Target, a HicB family protein: MNNVMTFEDGYKAVIAYDPKIEMFRGEFVGLNGAADFYAADLEGLKREGKTSLEVFLEVCAEKGIAPKKQAGRFALRLDPETYQSVAIAASASGKSINQFIVDSLKQSVQAV

Starting nanobody, numbered sequentially along the chain: EVQLLESGGGLVQPGGSLRLSCAASGFTIRRFGMSWVRQAPGKGPEWVSGIRRYPDITYYADSVKGRFTISRDNSKNTLYLQMNSLRAEDTAVYYCARIFPFGDPGEIDYRGQGTLVTVSS

This is the structural model for those sequences.
């Protein structure tokens, strides 16, 4: 199920229903920061998302901050059972644990 | 240039009320989330309340919930904090602030010079 909206310059937001206030919430992904928005319908989401993105980009420009996060490294915490399962699957595939995880993530991102 | 000017502070007895105002200039208040932060003598800053740009969802620190009300008037470019049932621990300099959209939610990028609220019997 695809719940992603695309805005200018390829910025993307994930959309989810917020039952607490009975509105849809969009949250931009991949930002060097955070920006979200709410609306009741699709037209509202387009309008409010455009405004939220514009404000975020204006503040970034004002402060000299790059608006998009760089891809990089992060620490991954796994419970022991999951770690062992990943290690076994990687070894059986002739891959390092890192390569196996990277390949699995690539498949998951493509399914979205 | 962005400016925020707080007013309405003063001396009040416990149980009393005050309404703080914050006149904004150099930006349109309706485009930003806004907040109130306070700093008691000898202590670090404490977030008090915030309001989203849209919808007008309001947030409060547990210490003030039920007693304080944040609001704004976009036509006057002004933010308000209605403070009721004031207590001695509410004594602080109160700052109006524009919410910055990255880092922790409610991170501040501009604030005013503050207005002093003293709650004393």
């Amino acid at each position: 199920m695809n719940n992603v909206m695309t805005f200018e310059d390829g910025y993307k937001a994930v959309i989810a229903y917020d039952p607490k206030i009975e509105m849809f919430r969009g949250e931009f992904v991949g930002l060097n920061g955070a920006a979200d928005f709410y609306a009741a319908d699709l037209e509202g989401l387009k309008r409010e998302g455009k405004t939220s993105l514009e404000v975020f980009l204006e503040v970034c420009a004002e402060k000299g901050i790059a608006p998009k996060k760089q891809a990089g490294r992060f620490a991954l915490r796994l419970d022991p059972e999951t770690y062992q399962s990943v290690a076994i699957a990687a070894s059986a595939s002739g891959k390092s644990i890192n390569q196996f995880i990277v390949d699995s993530l690539k498949q998951s991102v493509q399914a979205v | 240039e962005v400016q925020l000017l707080e007013s309405g502070g003063g001396l009040v007895q416990p149980g009393g009320s005050l309404r703080l105002s914050c006149a904004a200039s150099g930006f349109t208040i309706r485009r930003f989330g806004m907040s109130w932060v306070r700093q008691a003598p000898g202590k670090g800053p404490e977030w008090v309340s915030g309001i989203r740009r849209y919808p007008d969802i309001t947030y409060y620190a547990d210490s003030v919930k039920g007693r304080f009300t944040i609001s704004r008037d976009n036509s006057k470019n002004t933010l308000y904090l209605q403070m009721n049932s004031l207590r001695a621990e509410d004594t602080a300099v109160y700052y109006c602030a524009r919410i910055f959209p990255f880092g922790d939610p409610g991170e501040i990028d501009y604030r005013g010079q503050g207005t002093l609220v003293t709650v004393s019997s």

All structures and binding outcomes here are computed predictions, not measurements.

## Round 1: Y54I

The binder's Y54, in CDR2, rests against target M23 and E48. If we introduce Y54I, should we expect the binder to improve?

Result: No, expect a large decline, so the starting design remains the baseline. No reliable binding pose emerges. Isoleucine probably cannot cover the surface that the broad ring does.

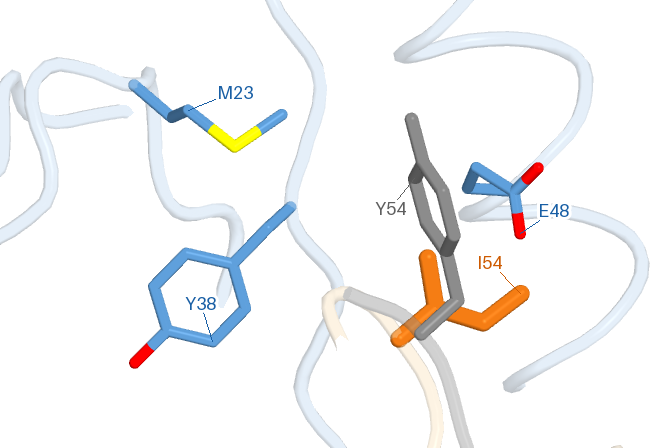
Y54I beside target M23, Y38 and E48, with the old side chain gray, the new one orange and target residues blue. The close-ups each come from a single predicted structure, whose polar contacts are dashed; the text counts only contacts that most of the models share.

## Round 2: P101E

In CDR3, binder P101 touches target V59 and shares a backbone hydrogen bond with target A34. P101E: keep or toss?

Result: Either. Predicted binding is about the same, and the baseline stays. Glutamate lies against target G33 and A34 and still bonds to the A34 backbone, perhaps offsetting binder F102's lost contact with target F56.

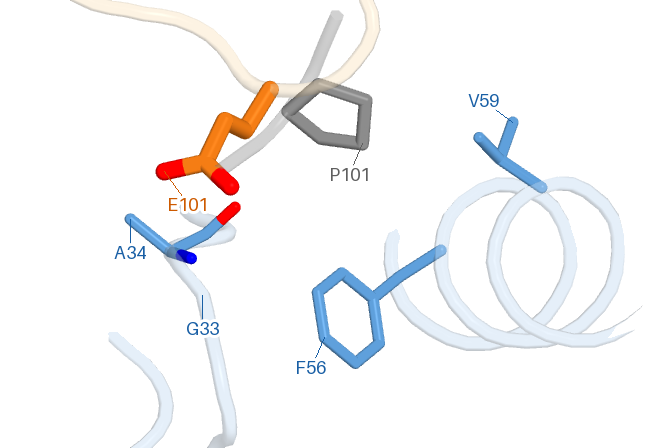
P101E with target G33, A34, F56 and V59.

## Round 3: F102G + D109S

In CDR3, binder F102 contacts target G33, F56 and I65, while binder D109 grazes target K63. Would F102G + D109S strengthen the grip?

Result: Yes, predicted binding strengthens, and this becomes the baseline. Both new residues make only light contact, but binder F100 now meets target F56, and binder P101 bonds backbone to backbone with target D36. P101 leaves target V59, and binder Y110 loses its hydrogen bond to target E62. Removing the ring may let the loop settle against the target's strand, though neither change is tested alone.

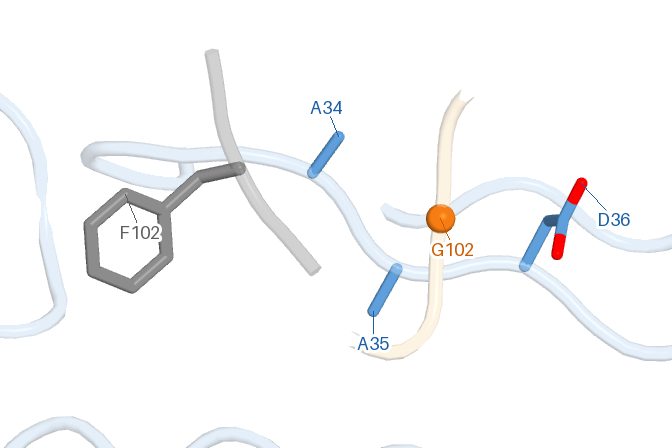
F102G near target A34, A35 and D36, with the old binder laid onto the new pose.

## Round 4: G103P

Binder G103, in CDR3, just brushes target A34. Should we expect an improvement from G103P?

Result: No, expect no meaningful change; the baseline stays. Proline only skims target R25, A34 and D36. The loop seems to tolerate a stiffer backbone without profiting from it.

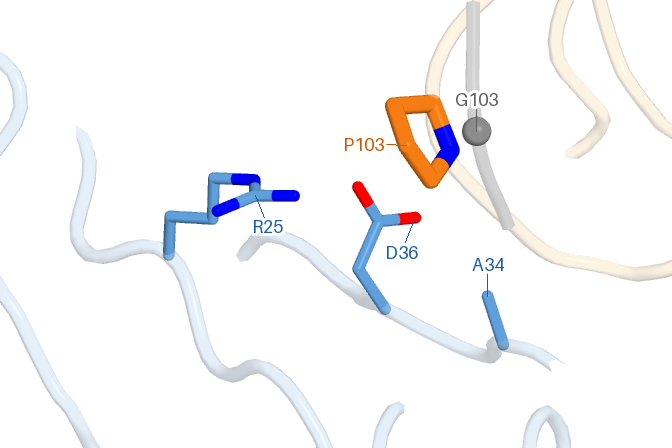
G103P with target R25, A34 and D36.

## Round 5: F32Y + S109A

Binder F32, in CDR1, sits on target V55 and V59, and binder S109 lightly touches target V59 and K63. F32Y + S109A: keep or toss?

Result: Toss; predicted binding worsens. Tyrosine gains a hydrogen bond to target E58 but leaves V59, and binder P101 loses target V55. The polar bond may not repay the lost hydrophobic packing, though S109A could also contribute.

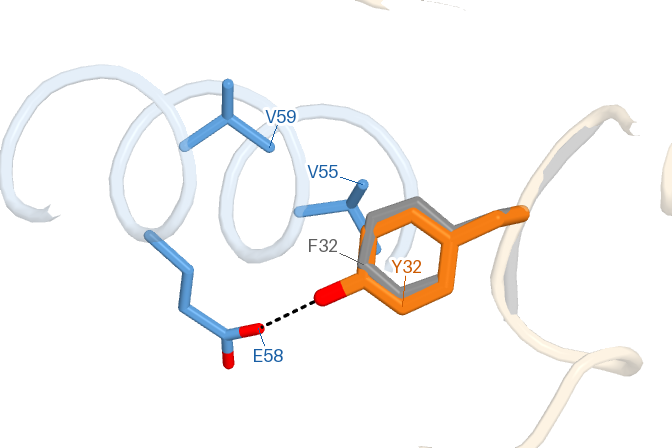
F32Y with target V55, E58 and V59.

## Round 6: Y54M + P101M + G103V

Binder Y54 covers target M23 and E48. Binder P101 contacts target V55, F56 and the D36 backbone, while binder G103 grazes target A34. Would Y54M + P101M + G103V tighten the grip?

Result: No, the predicted grip is far weaker, with no dependable pose. Losing the Y54 ring may be enough to explain this, as round 1 suggests.

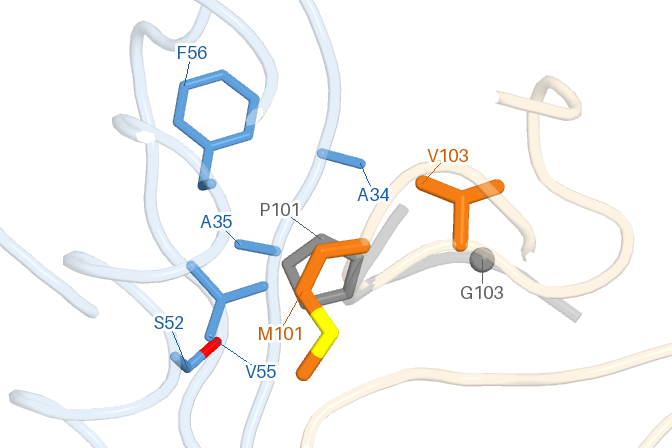
P101M and G103V with target A34, A35, V55 and F56.

## Round 7: F32E + R52N + Y54L

Binder R52, in CDR2, forms a salt bridge with target D36 and leans on Y38. Binder F32 covers target V55 and V59, and binder Y54 covers target M23 and E48. If we introduce F32E + R52N + Y54L, should binding improve?

Result: No, expect a steep decline. The binder cannot be placed with confidence. Removing two rings and a salt bridge, while putting a charge beside valines, probably costs too much.

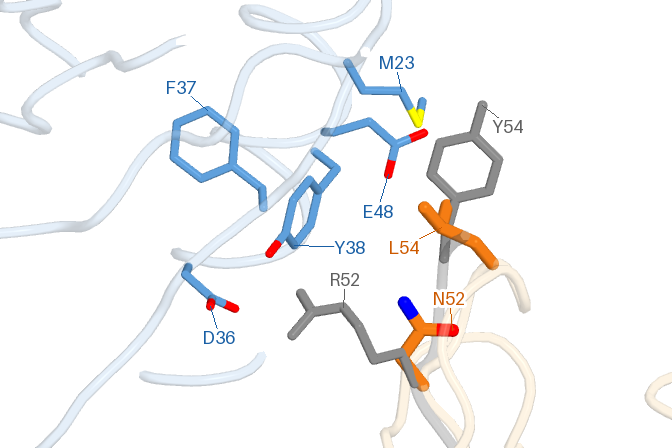
R52N and Y54L near target M23, D36, Y38 and E48, with the variant laid onto the earlier pose.

## Round 8: I29F

Binder I29, in CDR1, has no lasting contact with the target. I29F: keep or toss?

Result: Keep; predicted binding improves, giving a new baseline. Phenylalanine makes no consistent contact either, but binder R31 gains a salt bridge with target E54. The larger side chain may act indirectly by repositioning CDR1.

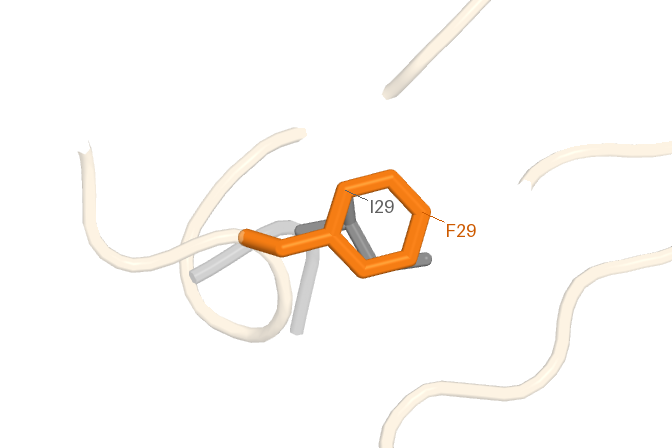
I29F, with no target residue close enough to draw.

## Round 9: I99L + G103P + E107D

In CDR3, binder I99 and E107 make no regular target contact, and binder G103 brushes target D36. Would I99L + G103P + E107D strengthen the grip?

Result: Yes, modelled binding strengthens, and all three join the baseline. Proline presses against target D36, binder G102 bonds to the backbone of target A34, and binder R53 bonds to that of target E48. Binder F100 loses target F56, and binder P101 loses a backbone bond to target A35. Since G103P alone is neutral in round 4, the gain may depend on its companions or on the newer baseline.

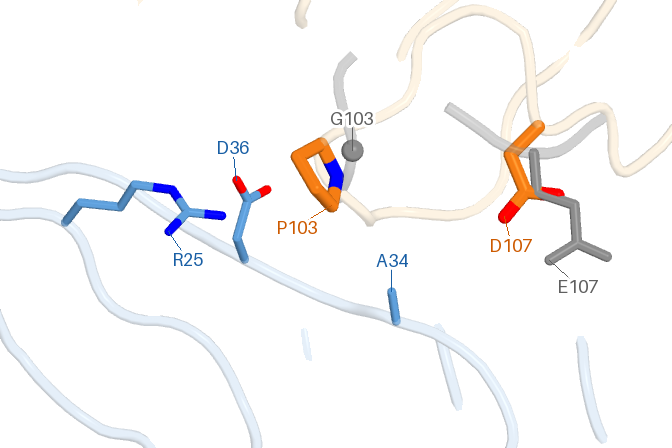
G103P and E107D with target R25, A34 and D36.

## Round 10: S109Y

Binder S109 hydrogen-bonds through its backbone to target K63. If we introduce S109Y, should we expect a better binder?

Result: No, expect a large decline. Tyrosine lies against target K63, but binder P101 and P103 both lose their hold on target D36. The bulky ring probably shifts CDR3, and new contacts elsewhere with target E58 and F56 do not compensate.

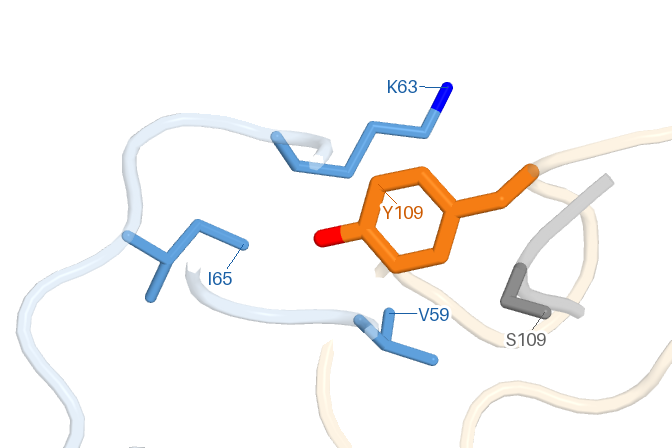
S109Y with target V59, K63 and I65.

## Round 11: F100V + P103H

Binder F100 nestles against target V59, K63 and I65, and binder P103 against target D36. F100V + P103H: keep or toss?

Result: Toss; predicted binding is far worse. Valine hardly reaches target V59, histidine rests on target A34, and the loop's backbone bonds to target A34 and D36 disappear. Lost hydrophobic cover and an altered loop shape could both contribute.

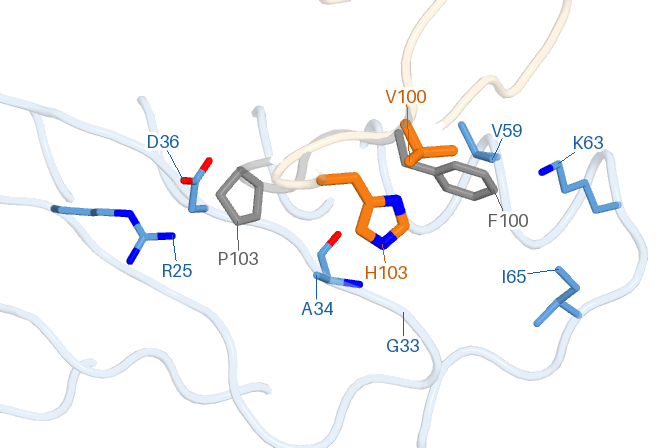
F100V and P103H with target A34, D36, V59, K63 and I65.

## Round 12: R52Y + F100Y + P101W

Binder R52 engages target D36 and Y38, and binder F100 covers target V59, K63 and I65. Binder P101 fits against target A35, V55 and F56 while bonding to D36. Would R52Y + F100Y + P101W firm up the grip?

Result: No, the predicted grip weakens greatly. All three rings find contacts, with binder Y52 even bonding to the backbone of target Y38. Yet target D36 loses its salt bridge, backbone bond and packing against binder P103. The added contacts apparently cannot replace that network.

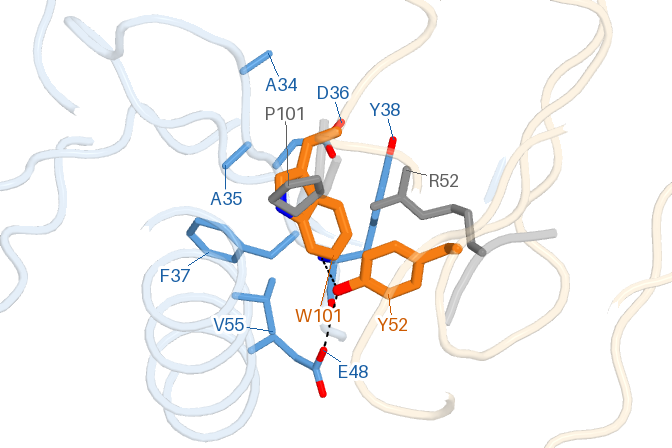
P101W and R52Y with target A34, D36, F37 and Y38.

## Round 13: R52Q + F100Y + P103G

Binder R52 and P103 both contact target D36, while binder F100 lies on target V59, K63 and I65. Should we expect R52Q + F100Y + P103G to improve the binder?

Result: No, expect a sharp decline. Neutral glutamine cannot form the salt bridge, tyrosine misses target I65, and glycine only grazes target A34. A looser hold on target D36 is a plausible cause, but no change is isolated.

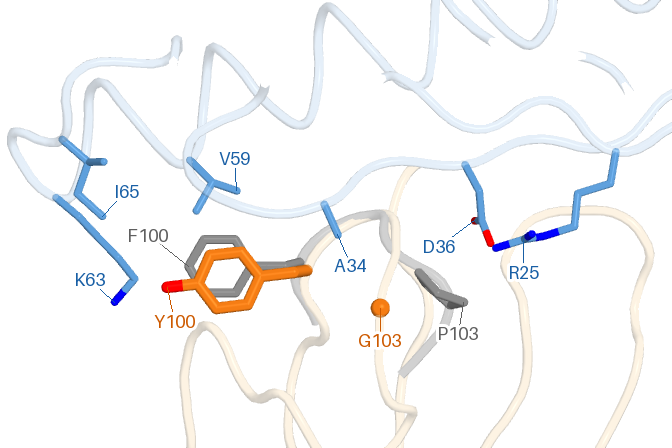
F100Y and P103G with target A34, D36, V59, K63 and I65.

## Round 14: P101V

Binder P101 tucks against target A35, V55 and F56 and bonds to the D36 backbone. P101V: keep or toss?

Result: Toss; computed binding falls a long way. Valine makes only faint contact with target A34 and F56, and the backbone bond is gone. Proline's compact ring seems important to the present loop arrangement, although the starting loop tolerates glutamate in round 2.

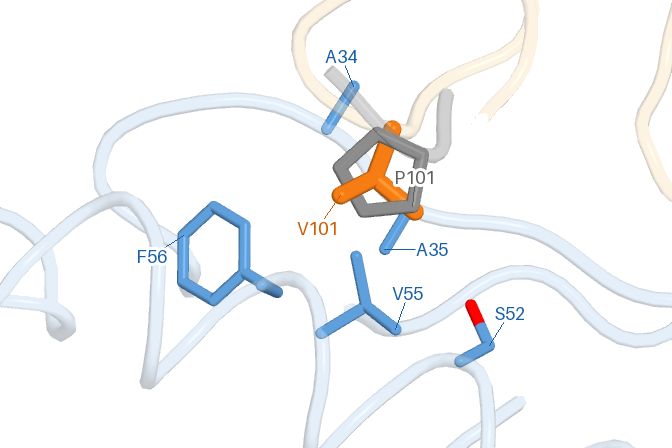
P101V with target A34, A35, V55 and F56.

## Round 15: G102W

Binder G102 shares a backbone hydrogen bond with target A34. Would G102W strengthen the grip?

Result: No, the modelled grip is much weaker. Tryptophan touches target A34 without that bond, and the loop loses its contacts with target D36 and its hydrogen bond to target K63. Bulk here probably holds the backbones apart, consistent with round 3.

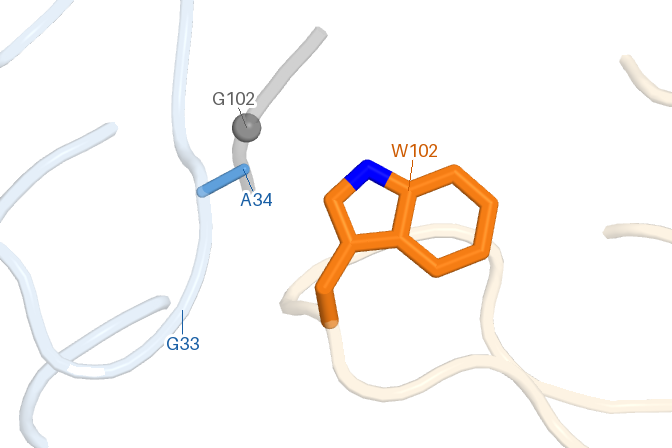
G102W near target G33 and A34, with the old binder laid onto the new pose.

## Round 16: I57T + P101D + S109Y

Binder I57, in CDR2, skims target I21. Binder P101 contacts target A35, D36, V55 and F56, and binder S109 bonds to target K63. If we introduce I57T + P101D + S109Y, should binding improve?

Result: No, expect a large decline. Threonine makes no stable contact, aspartate bonds to target A34 instead of D36, and tyrosine lies on target K63 and I65. S109Y is already costly alone, and aspartate probably suits proline's hydrophobic niche poorly.

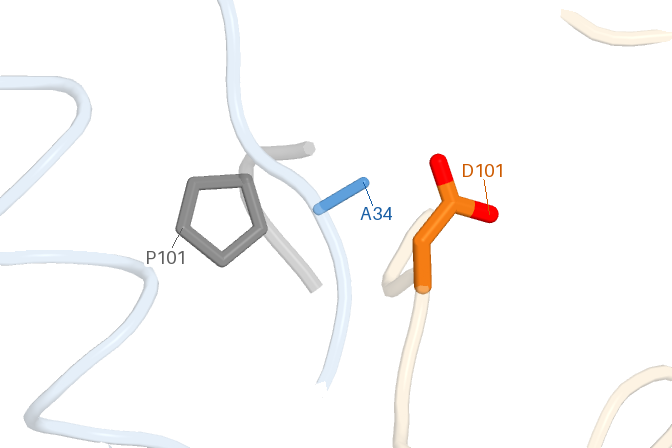
P101D near target A34, with the old binder laid onto the new pose.

## Round 17: R31T + P55V + P103Q

Binder R31 forms a salt bridge with target E54. Binder P55, in CDR2, rests on target M23 and Y38, and binder P103 on target D36. R31T + P55V + P103Q: keep or toss?

Result: Toss; predicted binding is far worse, and no trustworthy pose remains to show why. Losing a charge pair and two loop-stiffening prolines may all matter.

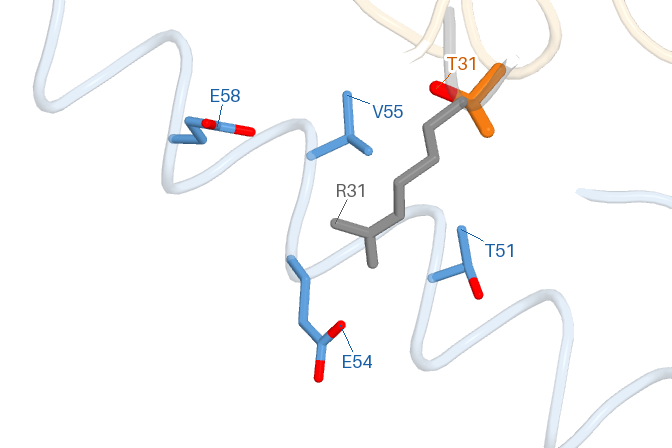
R31T with target T51, E54, V55 and E58.

## Round 18: R53T

Binder R53, in CDR2, holds target E48 by a salt bridge and a bond to its backbone, and touches target T51. Would R53T tighten the grip?

Result: No, the predicted grip weakens. Threonine keeps none of these contacts, presumably because it is short and uncharged.

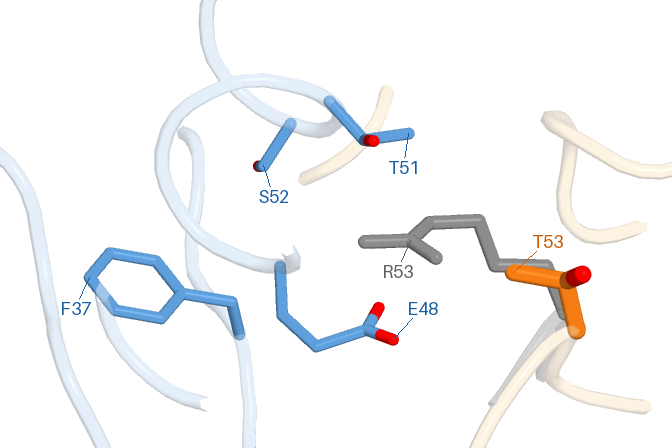
R53T with target F37, E48, T51 and S52.

## Round 19: R30S + F32Y + S109A

Binder R30, in CDR1, has no persistent target contact. Binder F32 lies on target V55, E58 and V59, and binder S109 bonds to target K63. Should we expect an improvement from R30S + F32Y + S109A?

Result: No, expect a decline. Serine remains unengaged, tyrosine hydrogen-bonds to target E58 while keeping both valines, and alanine retains the backbone bond and adds target V59. These contacts do not explain the decline, though it echoes round 5.

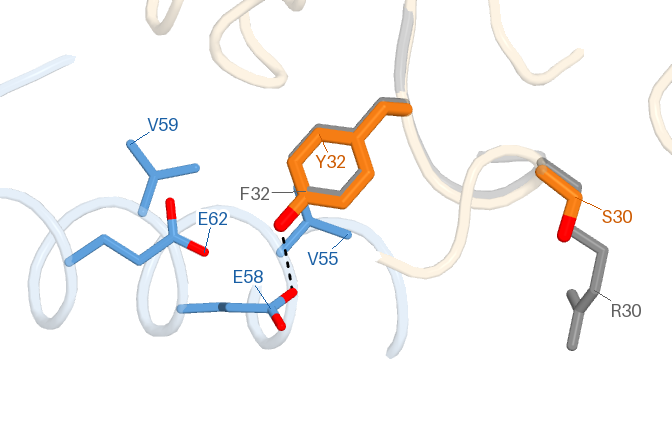
F32Y and R30S with target V55, E58, V59 and E62.

## What this target wants

The best design is the round 9 baseline, predicted to bind far better than the start. It carries I29F + I99L + F102G + G103P + E107D + D109S.

Final sequence: EVQLLESGGGLVQPGGSLRLSCAASGFTFRRFGMSWVRQAPGKGPEWVSGIRRYPDITYYADSVKGRFTISRDNSKNTLYLQMNSLRAEDTAVYYCARLFPGPDPGDISYRGQGTLVTVSS

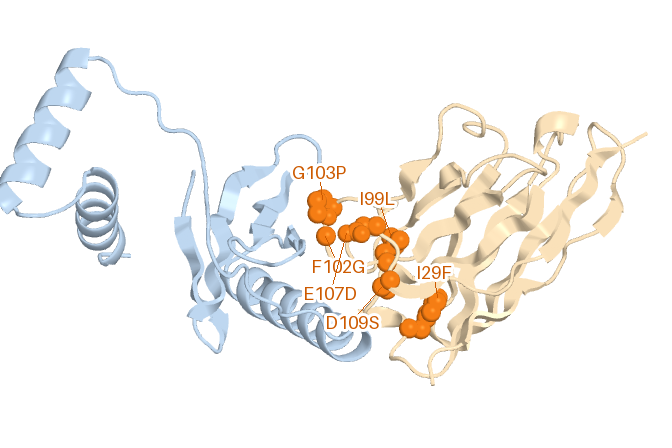
The final complex, with the target pale blue, the binder pale orange and side chains that differ from the start as orange spheres.

The predictions favor a CDR3 whose backbone lies close along target A34 to D36, as the binder's compact P101, G102 and P103 allow. Beside it, binder F100 and F32 cover a hydrophobic stretch formed by target V55, V59 and I65. In CDR2, the favored design keeps aromatic Y54 over target M23 and E48, and P55 against target M23 and Y38.

The target's acidic residues are met by arginines: binder R31, R52, R53 and R98 pair with target E54, D36, E48 and E62, respectively. Supporting positions count too, since phenylalanine at binder position 29 improves predicted binding without a steady contact of its own.

The predictions argue against large rings at binder positions 102 and 109, and against replacing Y54, R53 or, in the final loop, P101. They also disfavor combinations that disturb binder F32, R52 or F100, and changes that buy new contacts at the expense of those with target D36.